# Fitting a nanobody to the helices of a HEPN domain protein

How does a binder grip a surface where oily and charged side chains lie side by side? Covering hydrocarbon is generally favorable, but a charged group stripped of its water needs a new partner. This site, a mostly helical face of a HEPN domain-containing protein from a Candidatus Woesearchaeota archaeon, poses that problem by mixing leucines and isoleucines with arginines, acids and amides.

Target sequence: MNWDELLNKGIVRKTFPDKLLADSLIQESAKKLRTIRKIAIDSDSAGMIIVELYEALREICEAIAINKGFKIYTHEAITCFIKEILGEDLISAKFDRYRKIRNGADYYGESPEIGETQKASLEIPRLINDLEKYLR

Starting nanobody: EVQLQESGGGLVQAGGSLRLSCAASGRTSGSFIMGWFRQAPGKEREFVAEILVNIGLTYYADSVKGRFTISRDNAKNTVYLQMNSLKPEDTAVYYCAALDIGAGLAEYWGQGTQVTVSS

Predicted complex (target, then binder):
């Protein structure tokens, strides 16, 4: 589904920019990064840490959208926003992968993804760093 | 690698003011969360204030809101803590800290600067 279809179906709504909401999302993302860095990644924590890393990234993407005057109602639509509005094909693909990992973990019944969480703990902060230019 | 150097600590009367500085050197490009923590004798280190350096967004501990202001000078790679209406309870070693978001959340600490508030 492309951006125009998302707008037409009401999955994305044009709104006035909301700096207070965007700033709140940025603050929550920063708090998550500061907090999860202090938690060792092991079989007990890996699932929780990757969910929080994803949420920190999602909050930055939503803050960018809010500052541009868009309210996005689904996580899938954020993938489209990153690709079509920001023009960030690689970041969009990585966002979508982490979204699926976060959503699918509970349905597969697999062991904690220590190696996947270790990769995410390096890559997601880099994605956030690369997206910061859209918050300035 | 990033190195942090605090300055501006000292002795001050209650109700007075101090300004702490934290100069960052080394690799300082990219997104950083910089801030201040403090540790009073016999207590655990506690959060005081932080700033997202490239955005300018700030956060404060409840105990210092309205009295302390964190700010930045990105040209000097320096973060400041303006401390007003100081109380004896603010007596502590103040540490500058930085979190390099782009380097996998690498964390750096300064050596600390003593702030003593006399009654």
């Amino acid at each position: 589904m492309n951006w125009d279809e998302l707008l037409n179906k009401g999955i994305v709504r044009k709104t006035f920019p909301d700096k207070l909401l965007a700033d709140s999302l940025i603050q929550e993302s920063a708090k998550k990064l500061r907090t999860i860095r202090k938690i060792a990644i092991d079989s007990d924590s890996a699932g929780m840490i990757i969910v929080e890393l994803y949420e920190a990234l999602r909050e930055i993407c939503e803050a960018i959208a809010i500052n541009k005057g868009f309210k996005i109602y689904t996580h899938e639509a954020i993938t489209c926003f990153i690709k079509e509005i920001l023009g960030e094909d690689l970041i969009s693909a990585k966002f979508d992968r982490y979204r699926k990992i976060r959503n699918g973990a509970d349905y597969y019944g697999e062991s904690p993804e220590i190696g996947e969480t270790q990769k995410a703990s390096l890559e997601i902060p880099r994605l956030i760093n690369d997206l910061e230019k859209y918050l300035r | 690698e990033v190195q942090l150097q605090e300055s501006g600590g000292g002795l001050v009367q209650a109700g007075g003011s101090l300004r702490l500085s934290c100069a960052a050197s080394g690799r300082t490009s990219g997104s950083f969360i910089m801030g201040w923590f403090r540790q009073a004798p016999g207590k655990e280190r506690e959060f005081v204030a932080e700033i997202l350096v490239n955005i300018g967004l700030t956060y404060y501990a409840d105990s210092v809101k309205g009295r302390f202001t964190i700010s930045r000078d990105n040209a000097k790679n320096t973060v400041y803590l303006q401390m007003n209406s100081l109380k004896p309870e603010d007596t502590a070693v103040y540490y500058c800290a930085a979190l390099d978001i782009g380097a996998g959340l690498a964390e750096y600490w300064g050596q600390g600067t003593q702030v003593t508030v006399s009654s």

Every structure and binding effect described here is predicted by computer, not measured. Numbering runs sequentially along each chain and follows no antibody scheme.

All three of the nanobody's binding loops, CDR1, CDR2 and CDR3, touch the target. In each round, a script mutates the best design so far, called the reference, and the variant is compared with it. Mutations always belong to the binder, and target residues are labelled as such.

## 1. Leu99Asp

What happens when Leu99Asp puts an acid in CDR3?

Result: The mutation is predicted to be strongly deleterious. Leu99 lies against target Arg34 and Arg37, so aspartate might seem a natural partner, yet the variant cannot be placed reliably. Arginine also has a hydrocarbon stem, which leucine probably covers better than a short acid can.

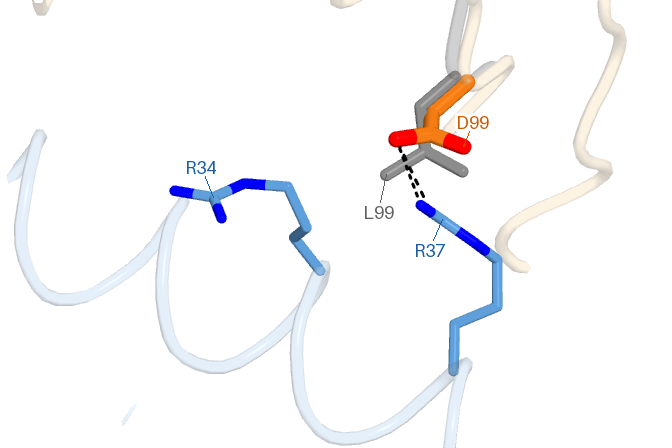
Leu99Asp, with the old side chain in gray, the new one in orange, and target Arg34 and Arg37 in blue. Each close-up shows one of several predicted models, with close polar atoms joined by dashes; the text goes by what most predictions agree on, which may be fewer bonds.

## 2. Gly30Ala/Ile33Trp/Leu105Tyr

How does the site respond to an extra methyl group and two aromatic side chains?

Result: The variant is far inferior by the score. In the reference, CDR1's Gly30 grazes target Asn129 and Ile33 meets target Ala30, while CDR3's Leu105 touches target Leu33, Arg37 and Pro125. No dependable pose remains. The rings may crowd the interface, but no single mutation can be blamed.

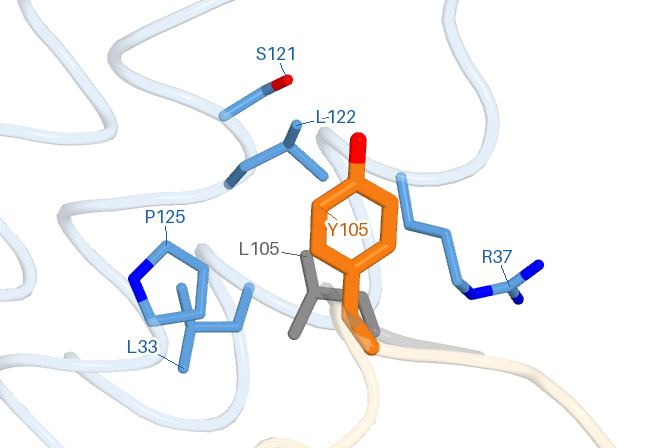
Leu105Tyr, overlaid on the reference pose, near target Leu33, Arg37 and Pro125.

## 3. Tyr59Met

What does Tyr59Met do by trading a CDR2 ring for a flexible chain?

Result: This design is predicted to bind much more tightly and becomes the reference. Both side chains rest against target Gln27. Elsewhere, binder Ile101 gains contact with target Ile128, and binder Leu99 leaves target Arg34. Methionine may let the nanobody settle differently, though these small shifts hardly explain so large a gain.

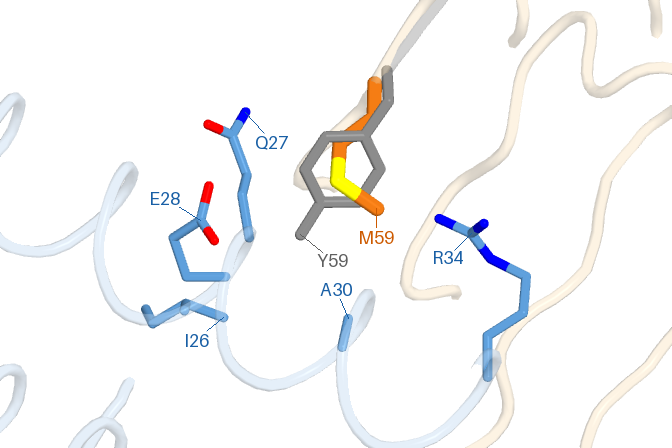
Tyr59Met among target residues including Gln27, Ala30 and Arg34.

## 4. Gly30Arg/Leu57Asp

What follows from a positive charge in CDR1 and a negative one in CDR2?

Result: The pair is expected to hurt badly. Gly30 only brushes target Asn129, whereas Leu57 lies across target Asp23, Ile26 and Gln27. The variant's placement is uncertain. An acid at 57 could lose that packing and repel target Asp23, although this round does not separate the mutations.

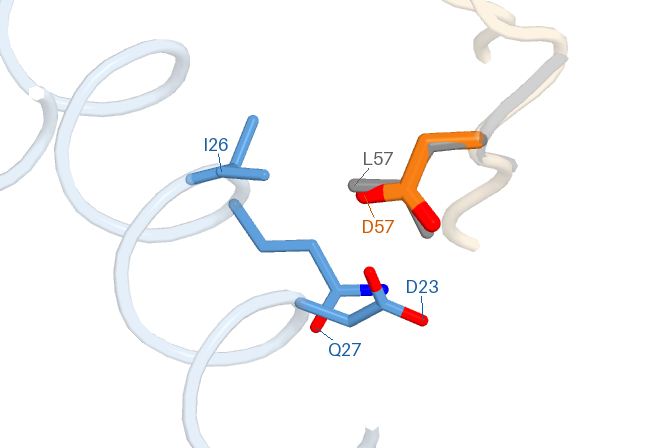
Leu57Asp, laid onto the reference pose, beside target Asp23, Ile26 and Gln27.

## 5. Asn54Gly/Leu57Val/Glu107Tyr

What if two CDR2 side chains shrink while a CDR3 acid turns aromatic?

Result: Binding is predicted to be much weaker, and no convincing complex forms. In the reference, Asn54 hydrogen-bonds to target Glu132, Leu57 covers the patch around target Ile26, and Glu107 leans on target Arg37. Losing an amide, some hydrophobic reach and a complementary charge could each contribute.

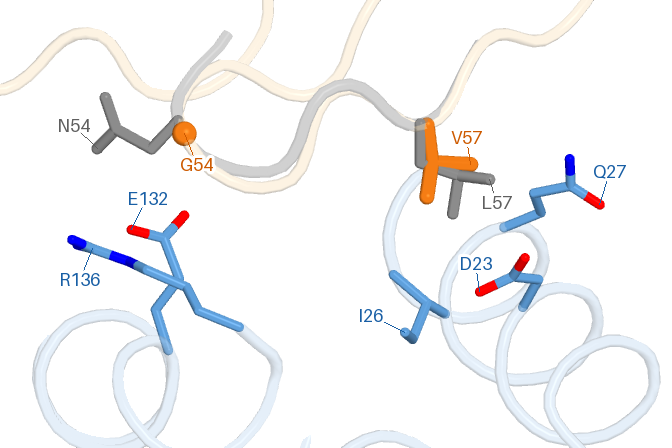
Leu57Val and Asn54Gly, superimposed on the reference pose, near target Asp23, Ile26, Gln27 and Glu132.

## 6. Gly30Asn/Asn54Asp/Ile55Phe

How do an amide in CDR1 and an acid and a ring in CDR2 fare?

Result: They are predicted to be highly deleterious, leaving no reliable pose. Gly30 has little contact to lose, but Asn54 bonds to target Glu132, and Ile55 fits against target Ile26 and Glu132. Aspartate may repel that glutamate, and phenylalanine may be too bulky.

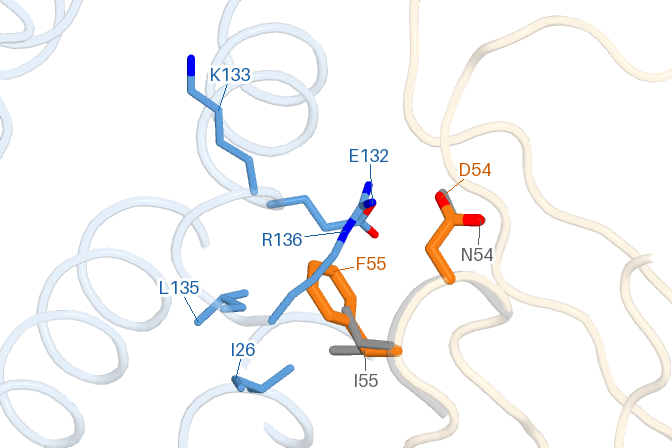
Ile55Phe and Asn54Asp, overlaid on the reference pose, near target Ile26, Glu132 and Leu135.

## 7. Glu50Asp/Leu57Asp

What is the effect of two aspartates in CDR2?

Result: By the score, this variant is far inferior, and its position is unresolved. Glu50 forms a salt bridge with target Arg34 that a shorter acid may struggle to keep. Leu57Asp again replaces packing around target Ile26 with a charge near target Asp23.

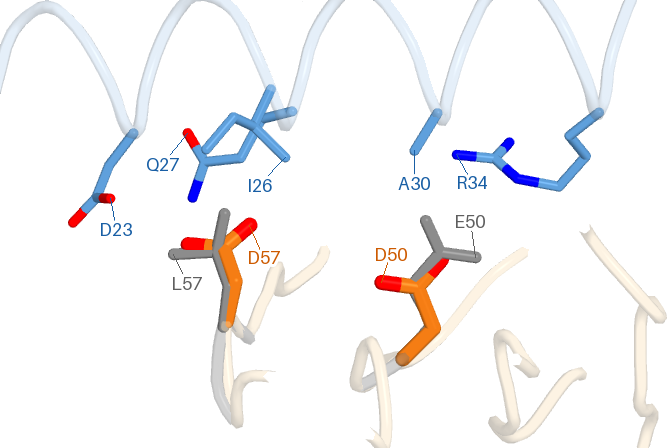
Leu57Asp and Glu50Asp, laid onto the reference pose, with target Asp23, Ile26, Gln27 and Arg34.

## 8. Gly102Ser/Glu107Asp

What comes of adding a hydroxyl and shortening an acid in CDR3?

Result: The pair is predicted to be beneficial and enters the reference. Gly102's backbone hydrogen bond to target Arg126 gives way to Ser102 packing against target Asn129. Asp107 keeps the contact with target Arg37 and adds a salt bridge.

Binder Ile101 also shifts from target Leu33 to target Asn129, while binder Ser31 and Leu105 lose hydrogen bonds to target Asn129 and Arg37, respectively. The gains apparently outweigh the losses, but neither mutation can take sole credit.

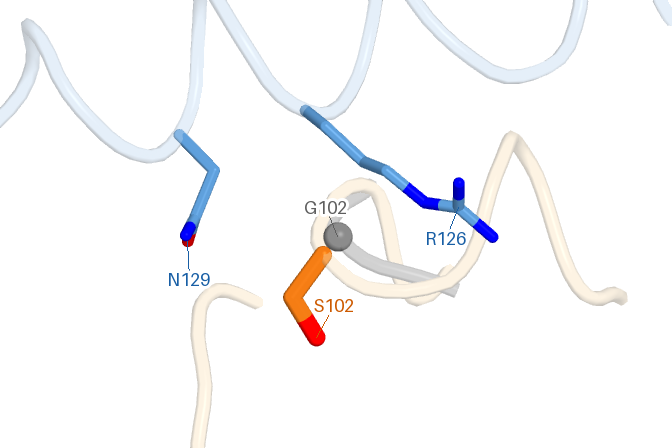
Gly102Ser beside target Arg126 and Asn129.

## 9. Asn54Glu/Met59Ile/Asp107Glu

How do two glutamates and a branched side chain change things?

Result: The trio is expected to hurt severely, and it yields no trustworthy pose. It alters Asn54's bond to target Glu132, Met59's fit against target Gln27 and Ala30, and Asp107's salt bridge with target Arg37. As in round 6, an acid facing target Glu132 is one plausible cause.

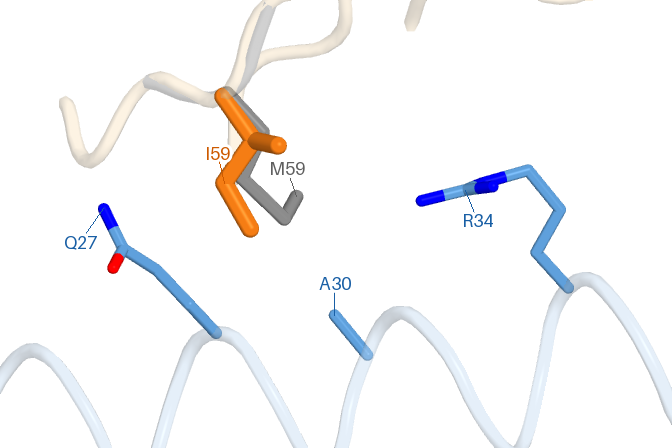
Met59Ile, superimposed on the reference pose, near target Gln27, Ala30 and Arg34.

## 10. Ser31Pro/Ser102Asn/Ala103Pro

What if CDR1 and CDR3 each take a proline, with an amide at 102?

Result: The variant is predicted to bind far more weakly and has no clear placement. In the reference, both serines touch target Asn129, Ser31 also hydrogen-bonds to target Glu132, and Ala103 has no lasting partner. Proline restricts the backbone, so either loop may be bent out of shape.

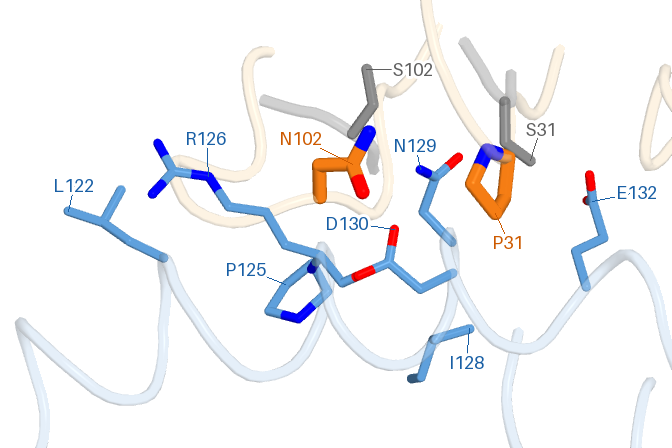
Ser31Pro and Ser102Asn, overlaid on the reference pose, near target Arg126, Asn129 and Glu132.

## 11. Ile101Thr

Ile101Thr keeps a branched side chain in CDR3 but makes it smaller and polar. What follows?

Result: This mutation alone is predicted to be strongly deleterious. Isoleucine nestles against target Pro125, Ile128 and Asn129, whereas threonine only skims target Leu33, Pro125 and Arg126. This patch seems to need a substantial nonpolar side chain.

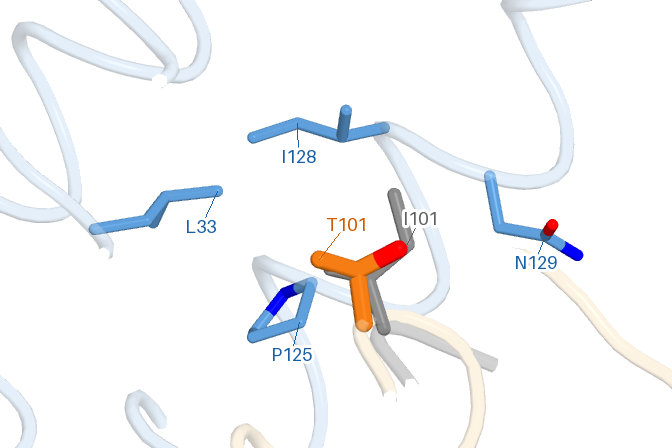
Ile101Thr with target Leu33, Pro125, Ile128 and Asn129.

## 12. Gly30Arg/Phe32Tyr/Ala106Lys

What do two positive charges and a hydroxyl on a CDR1 ring bring?

Result: The design is superior by the score and becomes the reference. Phe32 has no stable target contact, but Tyr32 lies against target Ile128 and Glu132. Positions 30 and 106 lack steady partners both before and after. Binder Leu52 gains target Ile26, while binder Ser31's hydrogen bond and Ile55's packing with target Glu132 disappear.

Tyrosine is the likeliest contributor, though it is not tested alone. Arginine's acceptance at 30 also points toward Leu57Asp as the trouble in round 4.

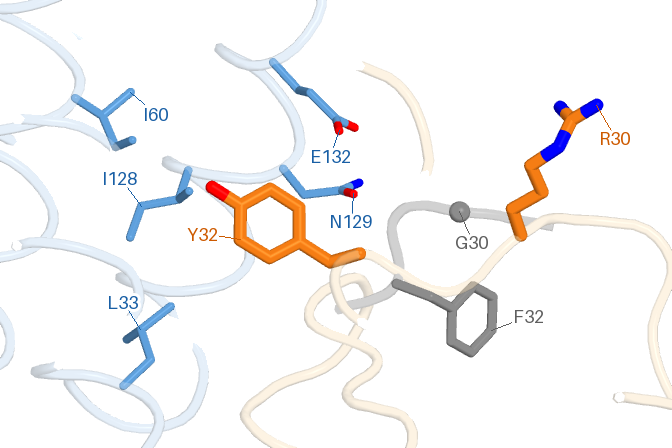
Phe32Tyr and Gly30Arg with target residues including Ile128, Asn129 and Glu132.

## 13. Leu57Ser

How does a small hydroxyl side chain compare with leucine at CDR2 position 57?

Result: Leu57Ser is expected to hurt. Serine replaces packing against target Asp23, Ile26 and Gln27 with hydrogen bonds to target Asp23 and Gln27. Binder Ile55 regains target Glu132, but binder Leu52 loses target Ile26. Because water competes for hydrogen bonds, the new ones probably cannot repay the lost hydrophobic cover.

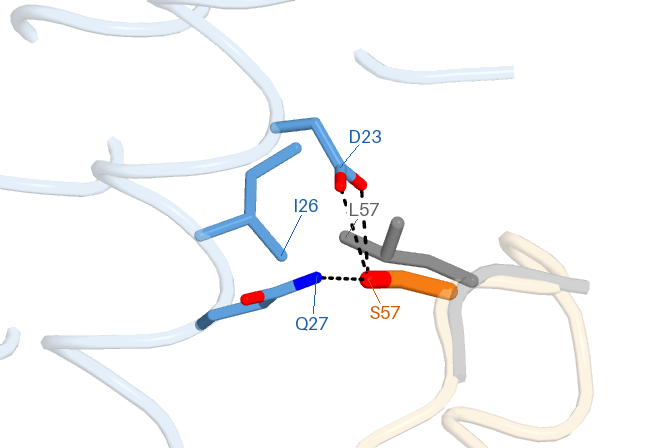
Leu57Ser beside target Asp23, Ile26 and Gln27.

## 14. Glu50Tyr/Asn54Tyr/Ser102Asp

What happens with two tyrosines in CDR2 and an acid in CDR3?

Result: Much weaker binding is predicted, with no credible pose. In the reference, Glu50 forms salt bridges with target Arg34 and Arg37, Asn54 bonds to target Glu132, and Ser102's backbone now bonds to target Arg126. Tyrosine cannot supply Glu50's charge, which may account for part of the loss.

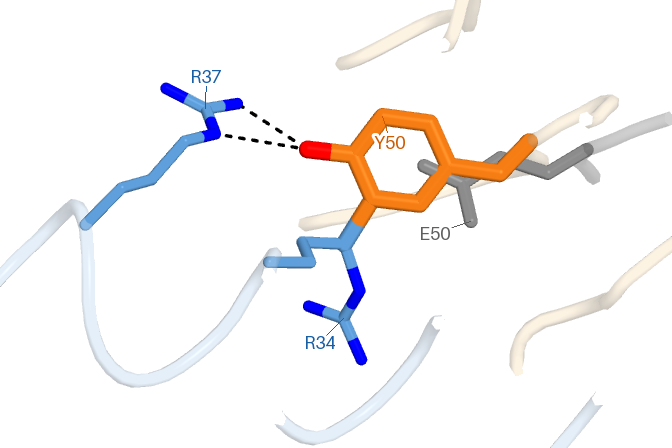
Glu50Tyr near target Arg34 and Arg37.

## 15. Ser102Gly/Ala103Arg/Asp107Glu

What if round 8 is reversed and CDR3 gains an arginine?

Result: The combination is far inferior by the score. Gly102 merely grazes the target, without Ser102's backbone bond to target Arg126. Ala103's faint touch on target Leu122 goes, and Arg103 finds no steady partner. Either acid at 107 contacts target Arg37. Farther away, binder Tyr32 loses target Ile128 and Glu132, and binder Phe37 loses target Arg34, suggesting that the whole nanobody shifts.

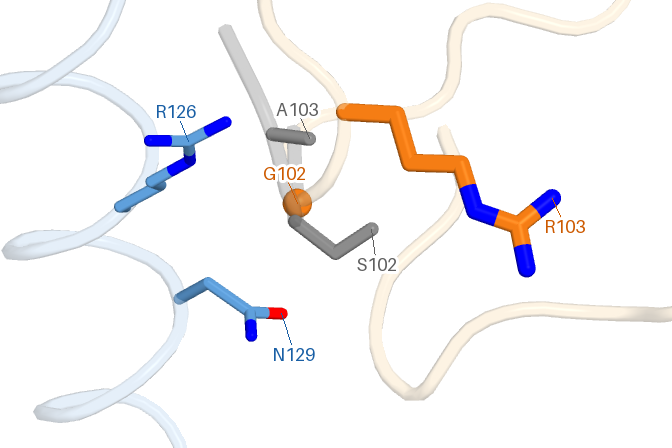
Ser102Gly and Ala103Arg with target Arg126 and Asn129.

## 16. Thr58Pro

What does Thr58Pro do by constraining the CDR2 backbone?

Result: The mutation is predicted to be about neutral, and the reference keeps threonine. Both residues make a backbone hydrogen bond to target Gln27. Proline has no amide hydrogen, so the bond presumably uses the carbonyl that both share.

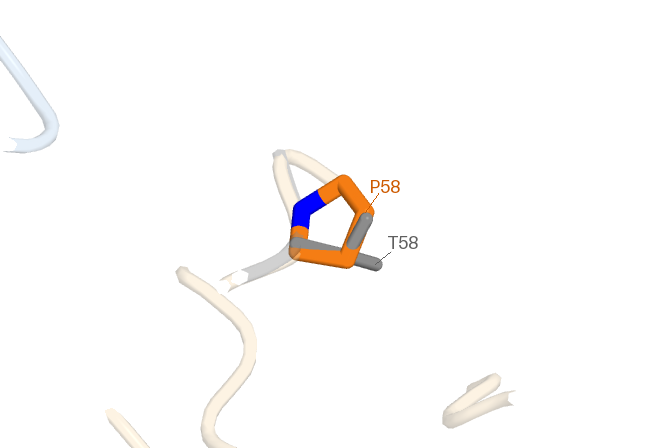
Thr58Pro, with no target residue near enough to be drawn.

## 17. Leu99Gly/Gly104Leu

What if CDR3 gives up one leucine and gains another?

Result: The exchange is expected to hurt greatly, and the complex becomes uncertain. Leu99 rests on target Leu33 and Arg37, while Gly104 skirts target Ser121, Leu122 and Pro125. Removing the leucine may leave a gap, consistent with round 1, and the added one may lack room.

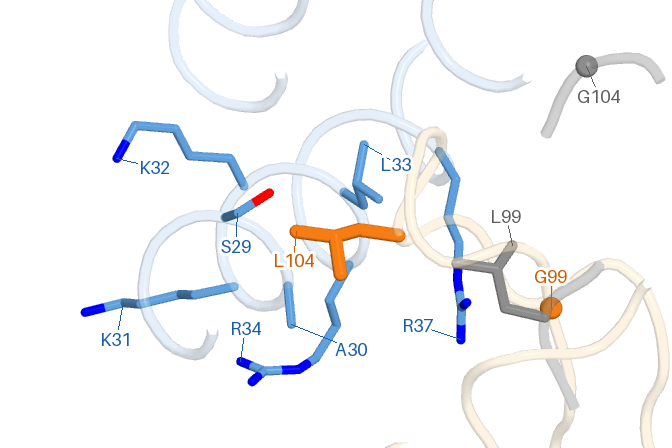
Gly104Leu and Leu99Gly, laid onto the reference pose, near target Leu33, Arg34 and Arg37.

## What this target wants

The best design comes from round 12 and is far superior to the start by the score. It carries Gly30Arg/Phe32Tyr/Tyr59Met/Gly102Ser/Ala106Lys/Glu107Asp.

Final sequence: EVQLQESGGGLVQAGGSLRLSCAASGRTSRSYIMGWFRQAPGKEREFVAEILVNIGLTMYADSVKGRFTISRDNAKNTVYLQMNSLKPEDTAVYYCAALDISAGLKDYWGQGTQVTVSS

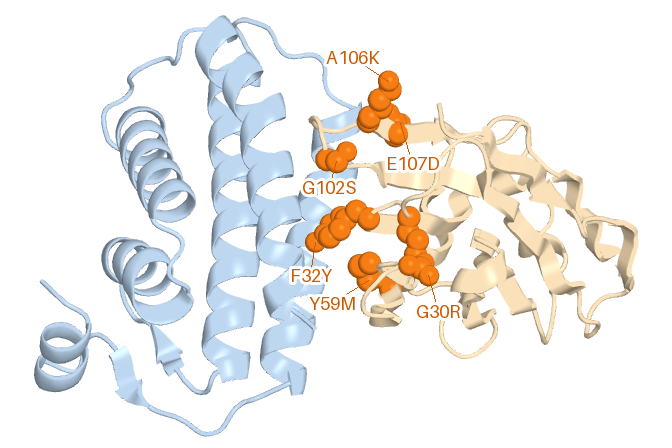
The final complex, with the target in pale blue, the binder in pale orange, and side chains that differ from the start as orange spheres.

The predictions favor aliphatic side chains against the helices. Single mutations support Ile101 on target Pro125 and Ile128, Leu99 along target Arg37, Leu57 over target Ile26, and methionine over tyrosine at 59, beside target Gln27. Binder Ile33, Leu52, Ile55 and Leu105 extend this cover, and framework Phe37 and Phe47 meet target Arg34.

Evidence for the polar positions comes from combined mutations and is less certain. It favors Glu50 and Asp107 near target Arg34 and Arg37, neutral Asn54 at target Glu132, Ser102 by target Arg126, and Tyr32 against target Ile128 and Glu132.

The predictions argue against acids facing target Asp23 or Glu132, bulky rings replacing aliphatic contacts and, most clearly, small polar side chains at binder positions 57, 99 and 101, even when they offer a hydrogen bond or an opposite charge.